Client: The target is the Appr-1-p processing protein from Bacillus sp. FJAT-27916.

Target sequence: MHELKEYMAGRQLEPVVFESQLLRSATRHTEEEELQDFIETNRKPPLQQVLFSFIDEKGKTDSEIYTRAGVDRKLFSKIRTNPEYHPSKRTILALGFALELQEPDLEILLQAAGYSLSESETSDLVIRFFLEKAIYDIDLVNQGLDSMNLKPLTGIL

Starting binder: SELREFLRLQKNIIHVLEFFLGVFEKEKDREKAREYIEAAKNAKTLKEAKQIKKEMIAFLREVRAQ

Predicted complex (target, then binder):
């Protein structure tokens, strides 16, 4: 009886405490692993990677794209070289039009910058109209925006 | 490729001007837009289409300023 009680007490105290601490530690690690795994699984490429992949895919130069978009060379260089720089939505749209991206690819580019096209915003509906018509000329898009009392994507009208 | 660019620009000019026909309040502006549509339809070269684009944008800006 004495040996069994000590055996059970030793096993209960030491194994239970060890198992409880191990379980809590394992549970916490599992929760942290779930969050980390979710982040790794769901992380999309950053803006720079998406943008310059599209430029390469289109077989265009940086100068061709930022000139079509009406984006200043220094601003474009900042986008390329500074991963912490966040361009405006209008700048991203202008670059997307210069690349002649159809709506699915434009949404990918916008999302990489933390933006989206809204079906409730007048400016975004104007953008969708031009995309649907496959009109990518920034000067014409800017005229359409101006007709609705909206700011141009780039430049001054 | 210059032919493809011309045909695309010609089409885009016409589509944008047709949109503005529904936006203009004054008949004189609609009439001038129709003149640009006809000019775009009759254009034969990319250079001509680019000149028409430049002129229509100036016209649209002028209407806007009134």

Consultant: All structures and outcomes here are computed predictions, not measurements.

Client: What does N to G at position 12 of the binder do?

Consultant: It is expected to enhance affinity. In helix 1, N12 rests against the target's I135, whereas glycine only grazes I135 and L140. The binder's H15 now reaches I135 and its K53 reaches L140, so removing the side chain may let neighbors settle onto this hydrophobic patch. This mutant becomes the parent.

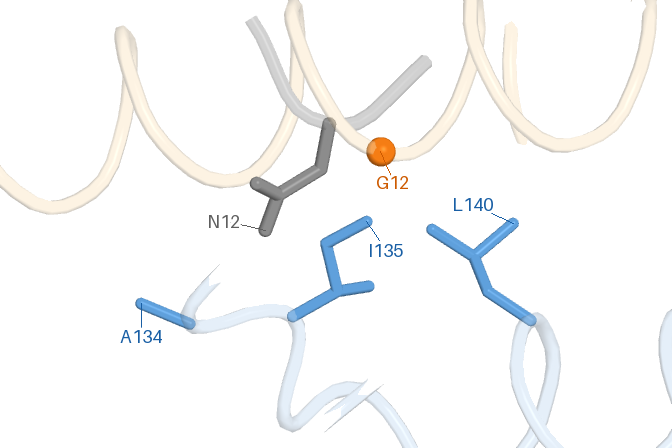
N to G at position 12 near target A134, I135 and L140, with the old side chain gray, the new one orange and target residues blue. In every panel, a dashed line is a polar contact in that particular model; a bond that most other predictions lack is treated as absent in the text.

Client: And L to T at position 9?

Consultant: This mutant is expected to be a much weaker binder. L9, in helix 1, only brushes target D137 and L140, and threonine brushes D137 alone. The binder's K11 also loses its hydrogen bond to the target's K133 backbone. Threonine suits helices less well than leucine, which might unsettle this stretch.

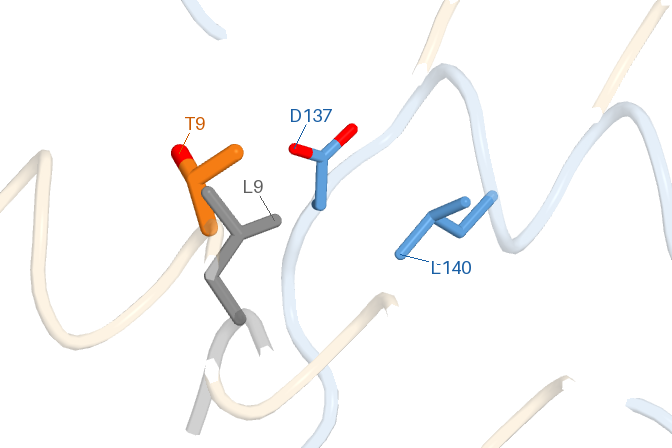
L to T at position 9, with target D137 and L140.

Client: What about F to L at position 19?

Consultant: By the model, it is far more likely to bind. The phenylalanine in helix 1 lies against target S147 and M148, while leucine lightly touches F130, G144 and S147. The binder's V16 gains packing on target Q143, although its R64 loses some contacts. A smaller hydrophobic side chain may let the helix seat better. This is the new parent.

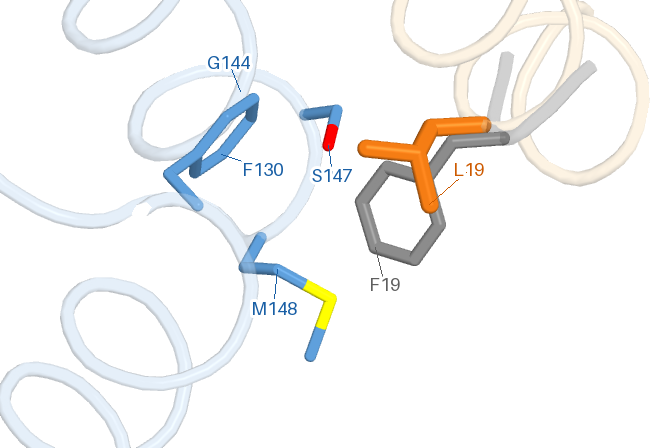
F to L at position 19, with target F130, G144, S147 and M148.

Client: Suppose we combine H to W at position 15, M to L at 56 and I to K at 57?

Consultant: Together they are expected to reduce affinity. In helix 1, tryptophan trades the histidine's packing on target K133 and I135 for F129. In helix 3, L56 makes less contact with target L140 than methionine does, and K57 forms a salt bridge with D139 in place of isoleucine's packing on Q143. Lost packing may outweigh the new charge pair, but no single mutation can be blamed.

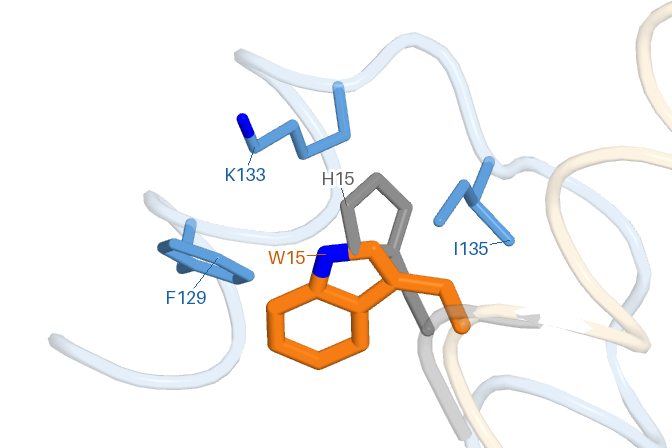
H to W at position 15, with target F129, K133 and I135.

Client: How about R to K at position 8, G to V at 12 and R to K at 64?

Consultant: This mutant is much less likely to bind, by the model, which finds no reliable placement for it. In the parent, R8 pairs with target E100 and lies against Y136, while R64, in helix 3, pairs with D146 and lies against L157. Lysine keeps the charge but has less reach, and valine could crowd target I135 and L140. These remain guesses.

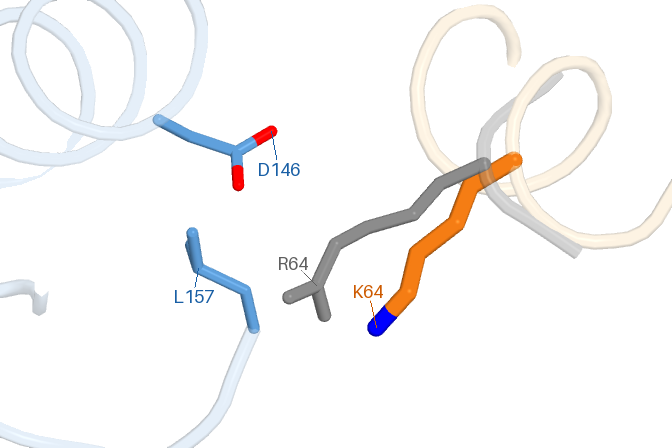
R to K at position 64, with the mutant laid onto the parent's pose beside target D146 and L157.

Client: What happens with F to W at position 20?

Consultant: Expected affinity is about the same. F20, in helix 1, sits against target Q143 and S147. Tryptophan keeps S147, reaches D146 and hydrogen-bonds to the Q143 backbone, which phenylalanine's ring cannot do. The extra contacts bring no clear benefit, so the parent stays.

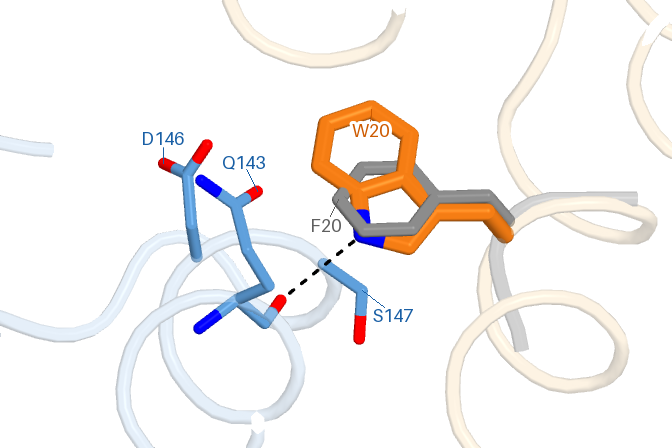
F to W at position 20, with target Q143, D146 and S147.

Client: And K to R at position 53?

Consultant: A large drop in affinity is expected. From helix 3, K53 forms salt bridges with target D137 and D139 and packs against L140. Arginine keeps D137 and L140 but loses D139. Lysine's compact charged tip probably fits between the aspartates better than arginine's broad, flat one.

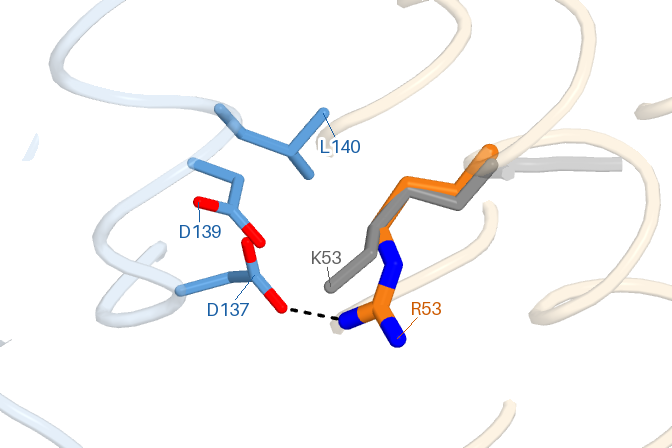
K to R at position 53, with target D137, D139 and L140.

Client: What about A to S at position 65?

Consultant: It is about as likely to bind as the parent, by the model. Neither residue, at the end of helix 3, makes lasting contact with the target, so the added hydroxyl has no evident partner there. The mutation is not kept.

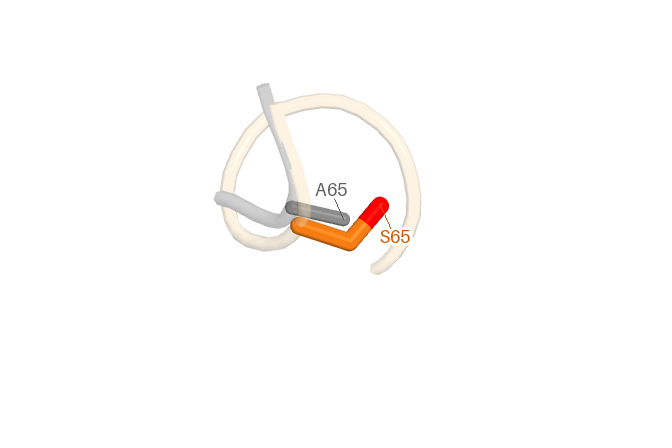
A to S at position 65, with no target residue close enough to be drawn.

Client: How does L to V at position 60 fare?

Consultant: Little change in affinity is expected. L60, in helix 3, leans on target Q143, which the shorter valine hardly reaches. The binder's V16 also loses Q143, but its V23 gains S147 and its R64 hydrogen-bonds to N149 and the D146 backbone. These shifts may cancel out, and the parent keeps leucine.

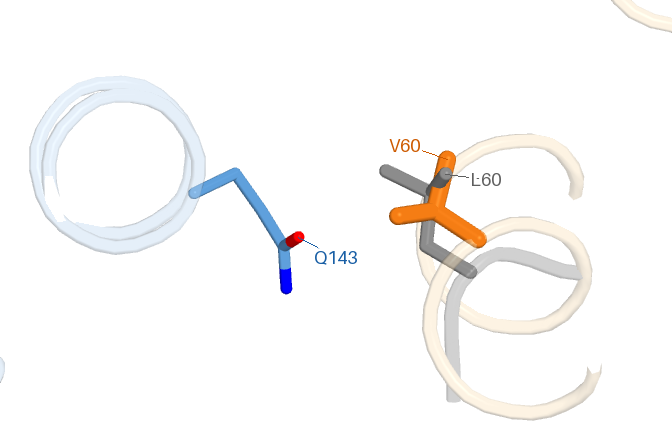
L to V at position 60, with target Q143.

Client: Consider R to H at position 8, L to M at 9 and R to K at 64.

Consultant: That is expected to be a weaker binder. Histidine, short and mostly neutral, gives up target E100 and Y136 and just skims A134. M9 touches target D137 and L140 as lightly as leucine does. K64 keeps the D146 salt bridge but loses L157. Either arginine's replacement could matter, and this mutant cannot separate them.

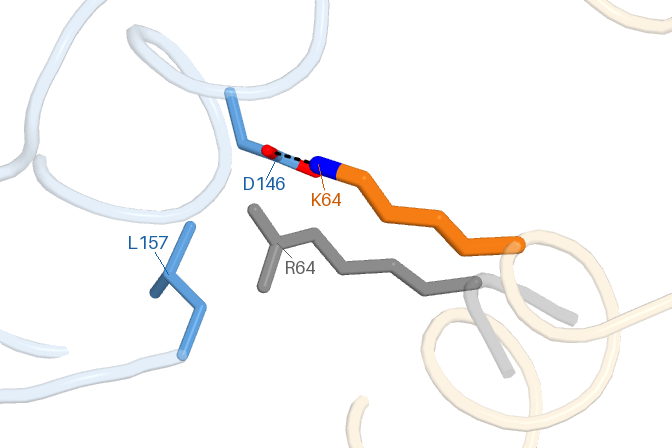
R to K at position 64, with target D146 and L157.

Client: And R to Y at position 8 alone?

Consultant: The model rates it less likely to bind. Tyrosine settles against target A134, abandoning the salt bridge with E100 and the packing on Y136. This suggests that a long, positive side chain suits the spot better than a neutral ring.

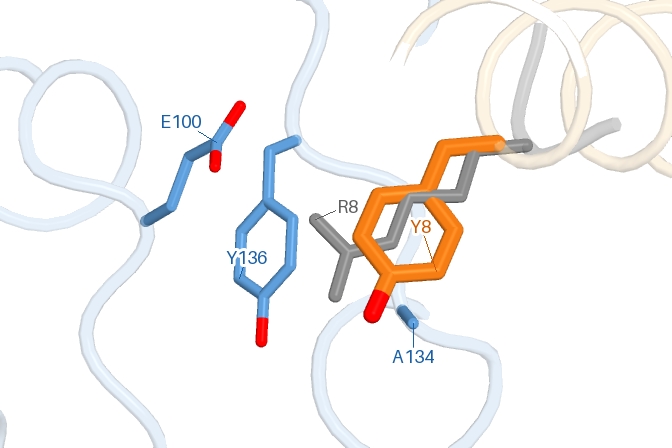
R to Y at position 8, with target E100, A134 and Y136.

Client: What about R to Y at position 64?

Consultant: It is expected to reduce affinity sharply, and no dependable bound arrangement emerges. Tyrosine cannot replace arginine's salt bridge with target D146, and its rigid ring may fit poorly by L157. Since this is the only mutation, R64 looks like an anchor.

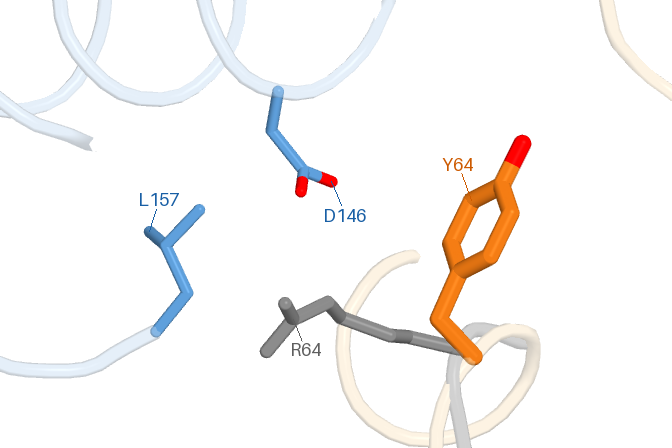
R to Y at position 64, with the mutant laid onto the parent's pose beside target D146 and L157.

Client: And L to S at position 19?

Consultant: We should expect a far weaker binder. Serine loses leucine's light contacts with target F130, G144 and S147 and only grazes F129. The binder's V16 and F20 both come off target Q143. Taken with phenylalanine's result, this suggests the site wants a medium-sized hydrophobic residue.

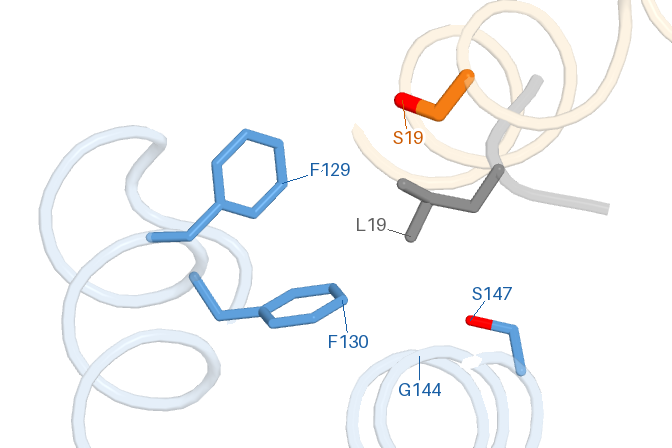
L to S at position 19, with target F129, F130, G144 and S147.

Client: What if we make H to V at position 15, F to W at 20 and L to F at 60?

Consultant: This is expected to be a stronger binder. V15 keeps target K133 and I135 and adds F129, a good match for a nonpolar side chain. W20 again hydrogen-bonds to the target's Q143 backbone, and F60 rests on Q143 as leucine does. W20 makes little difference alone, so the gain may come from the other mutations or from the combination. All three pass into the new parent.

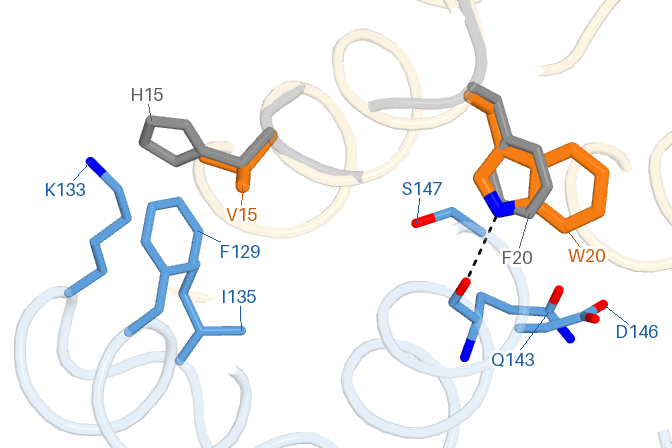
F to W at position 20 and H to V at 15, with target F129, K133, I135, Q143, D146 and S147.

Client: What does R to G at position 4 do?

Consultant: Expected affinity hardly moves. Glycine removes R4's salt bridge from helix 1 to target E100, and the binder's R8 loses E100 and Y136 too. Those contacts appear dispensable here, so their loss may not fully explain the results at position 8. The parent stays.

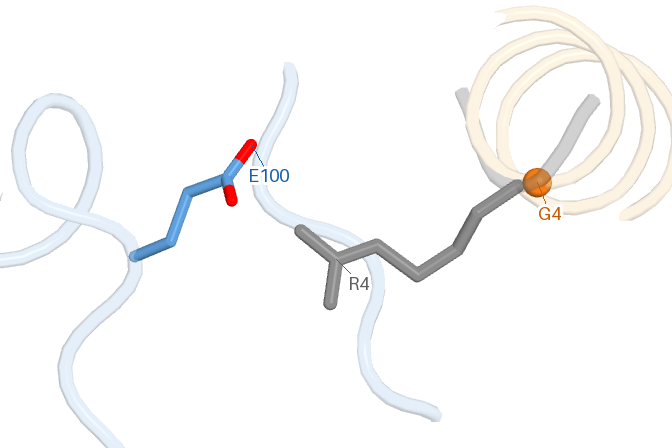
R to G at position 4, with target E100.

Client: And R to N at position 61?

Consultant: By the model, binding is about equally likely. R61, in helix 3, only skims target I156 and L157, and asparagine makes no stable contact. The binder's R4 also loses E100. Position 61 seems peripheral, and the mutation is not kept.

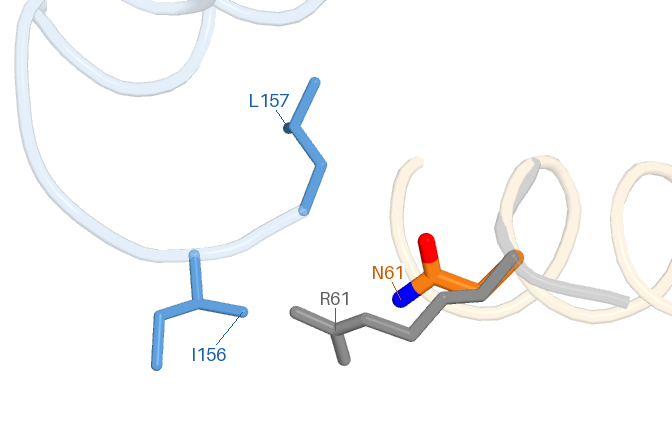
R to N at position 61, with target I156 and L157.

Client: How about V to M at position 23, M to I at 56 and F to D at 60?

Consultant: These are expected to reduce affinity greatly. In helix 1, M23 contacts target M148 instead of S147, while I56, like methionine, hardly touches L140. D60 hydrogen-bonds to target Q143 but replaces a packed ring with a negative charge near D146. Repulsion is a plausible cause, though it is not isolated.

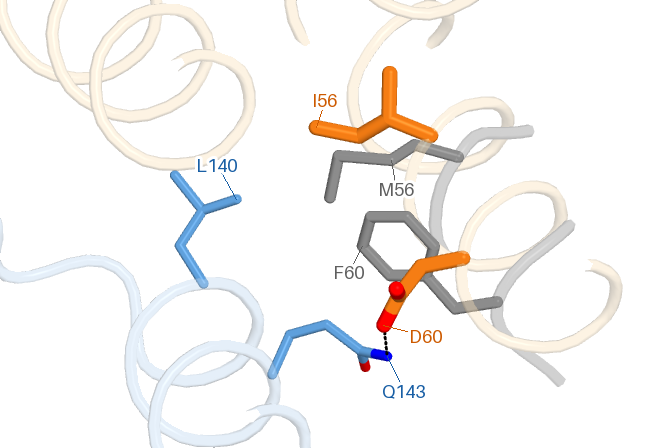
F to D at position 60 and M to I at 56, with target L140 and Q143.

Client: And V to Y at position 15, K to I at 53 and R to A at 64?

Consultant: It is far less likely to bind, by the model, with no trustworthy pose. I53 cannot pair with target D137 and D139, nor A64 with D146, and tyrosine may crowd F129, K133 and I135. The individual costs are unknown.

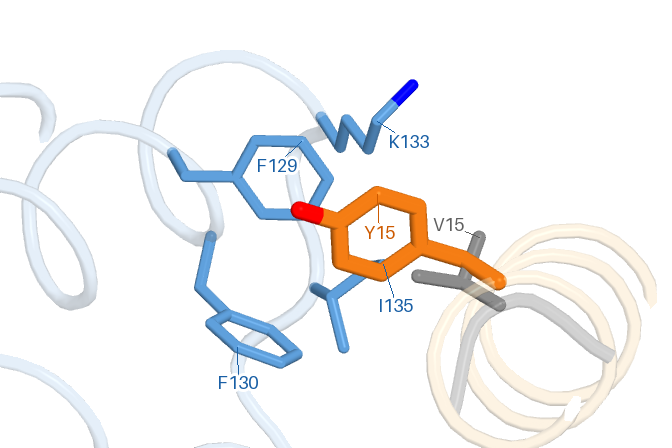
V to Y at position 15, with the mutant laid onto the parent's pose beside target F129, F130, K133 and I135.

Client: Which design is best overall?

Consultant: The parent carrying G12, V15, L19, W20 and F60. It is expected to be a much stronger binder than the starting design, and its interface is confidently predicted.

Final binder: SELREFLRLQKGIIVVLELWLGVFEKEKDREKAREYIEAAKNAKTLKEAKQIKKEMIAFFREVRAQ

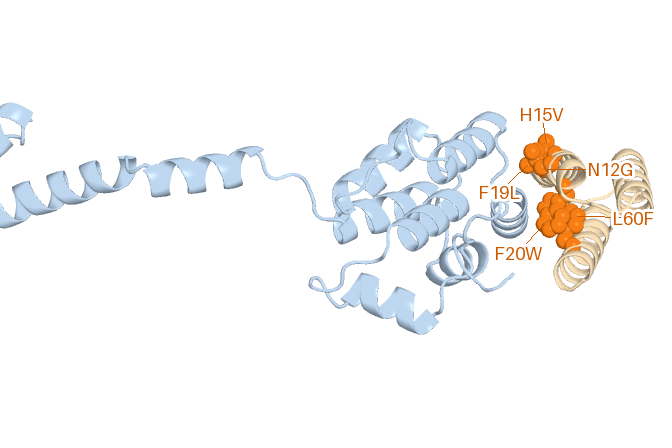
The whole final complex, with the target pale blue, the binder pale orange and side chains that differ from the start as orange spheres.

Client: So what does this target want from a binder?

Consultant: The predictions favor modest hydrophobic side chains along helix 1, with V15, V16 and L19 covering the target's F129, F130, I135 and L140. They favor glycine at binder position 12, leucine at 9 and arginine at 8, an aromatic at 20 by target Q143 and S147, and a nonpolar residue at 60. Helix 3 supplies the positive anchors, K53 for target D137 and D139, and R64 for D146. Binder positions 4, 61 and 65 look tolerant.

They disfavor replacing either anchor, even with arginine at 53, as well as threonine at 9 and either phenylalanine or serine at 19. On evidence from combined mutations only, they also argue against large rings at 15 and a negative charge at 60.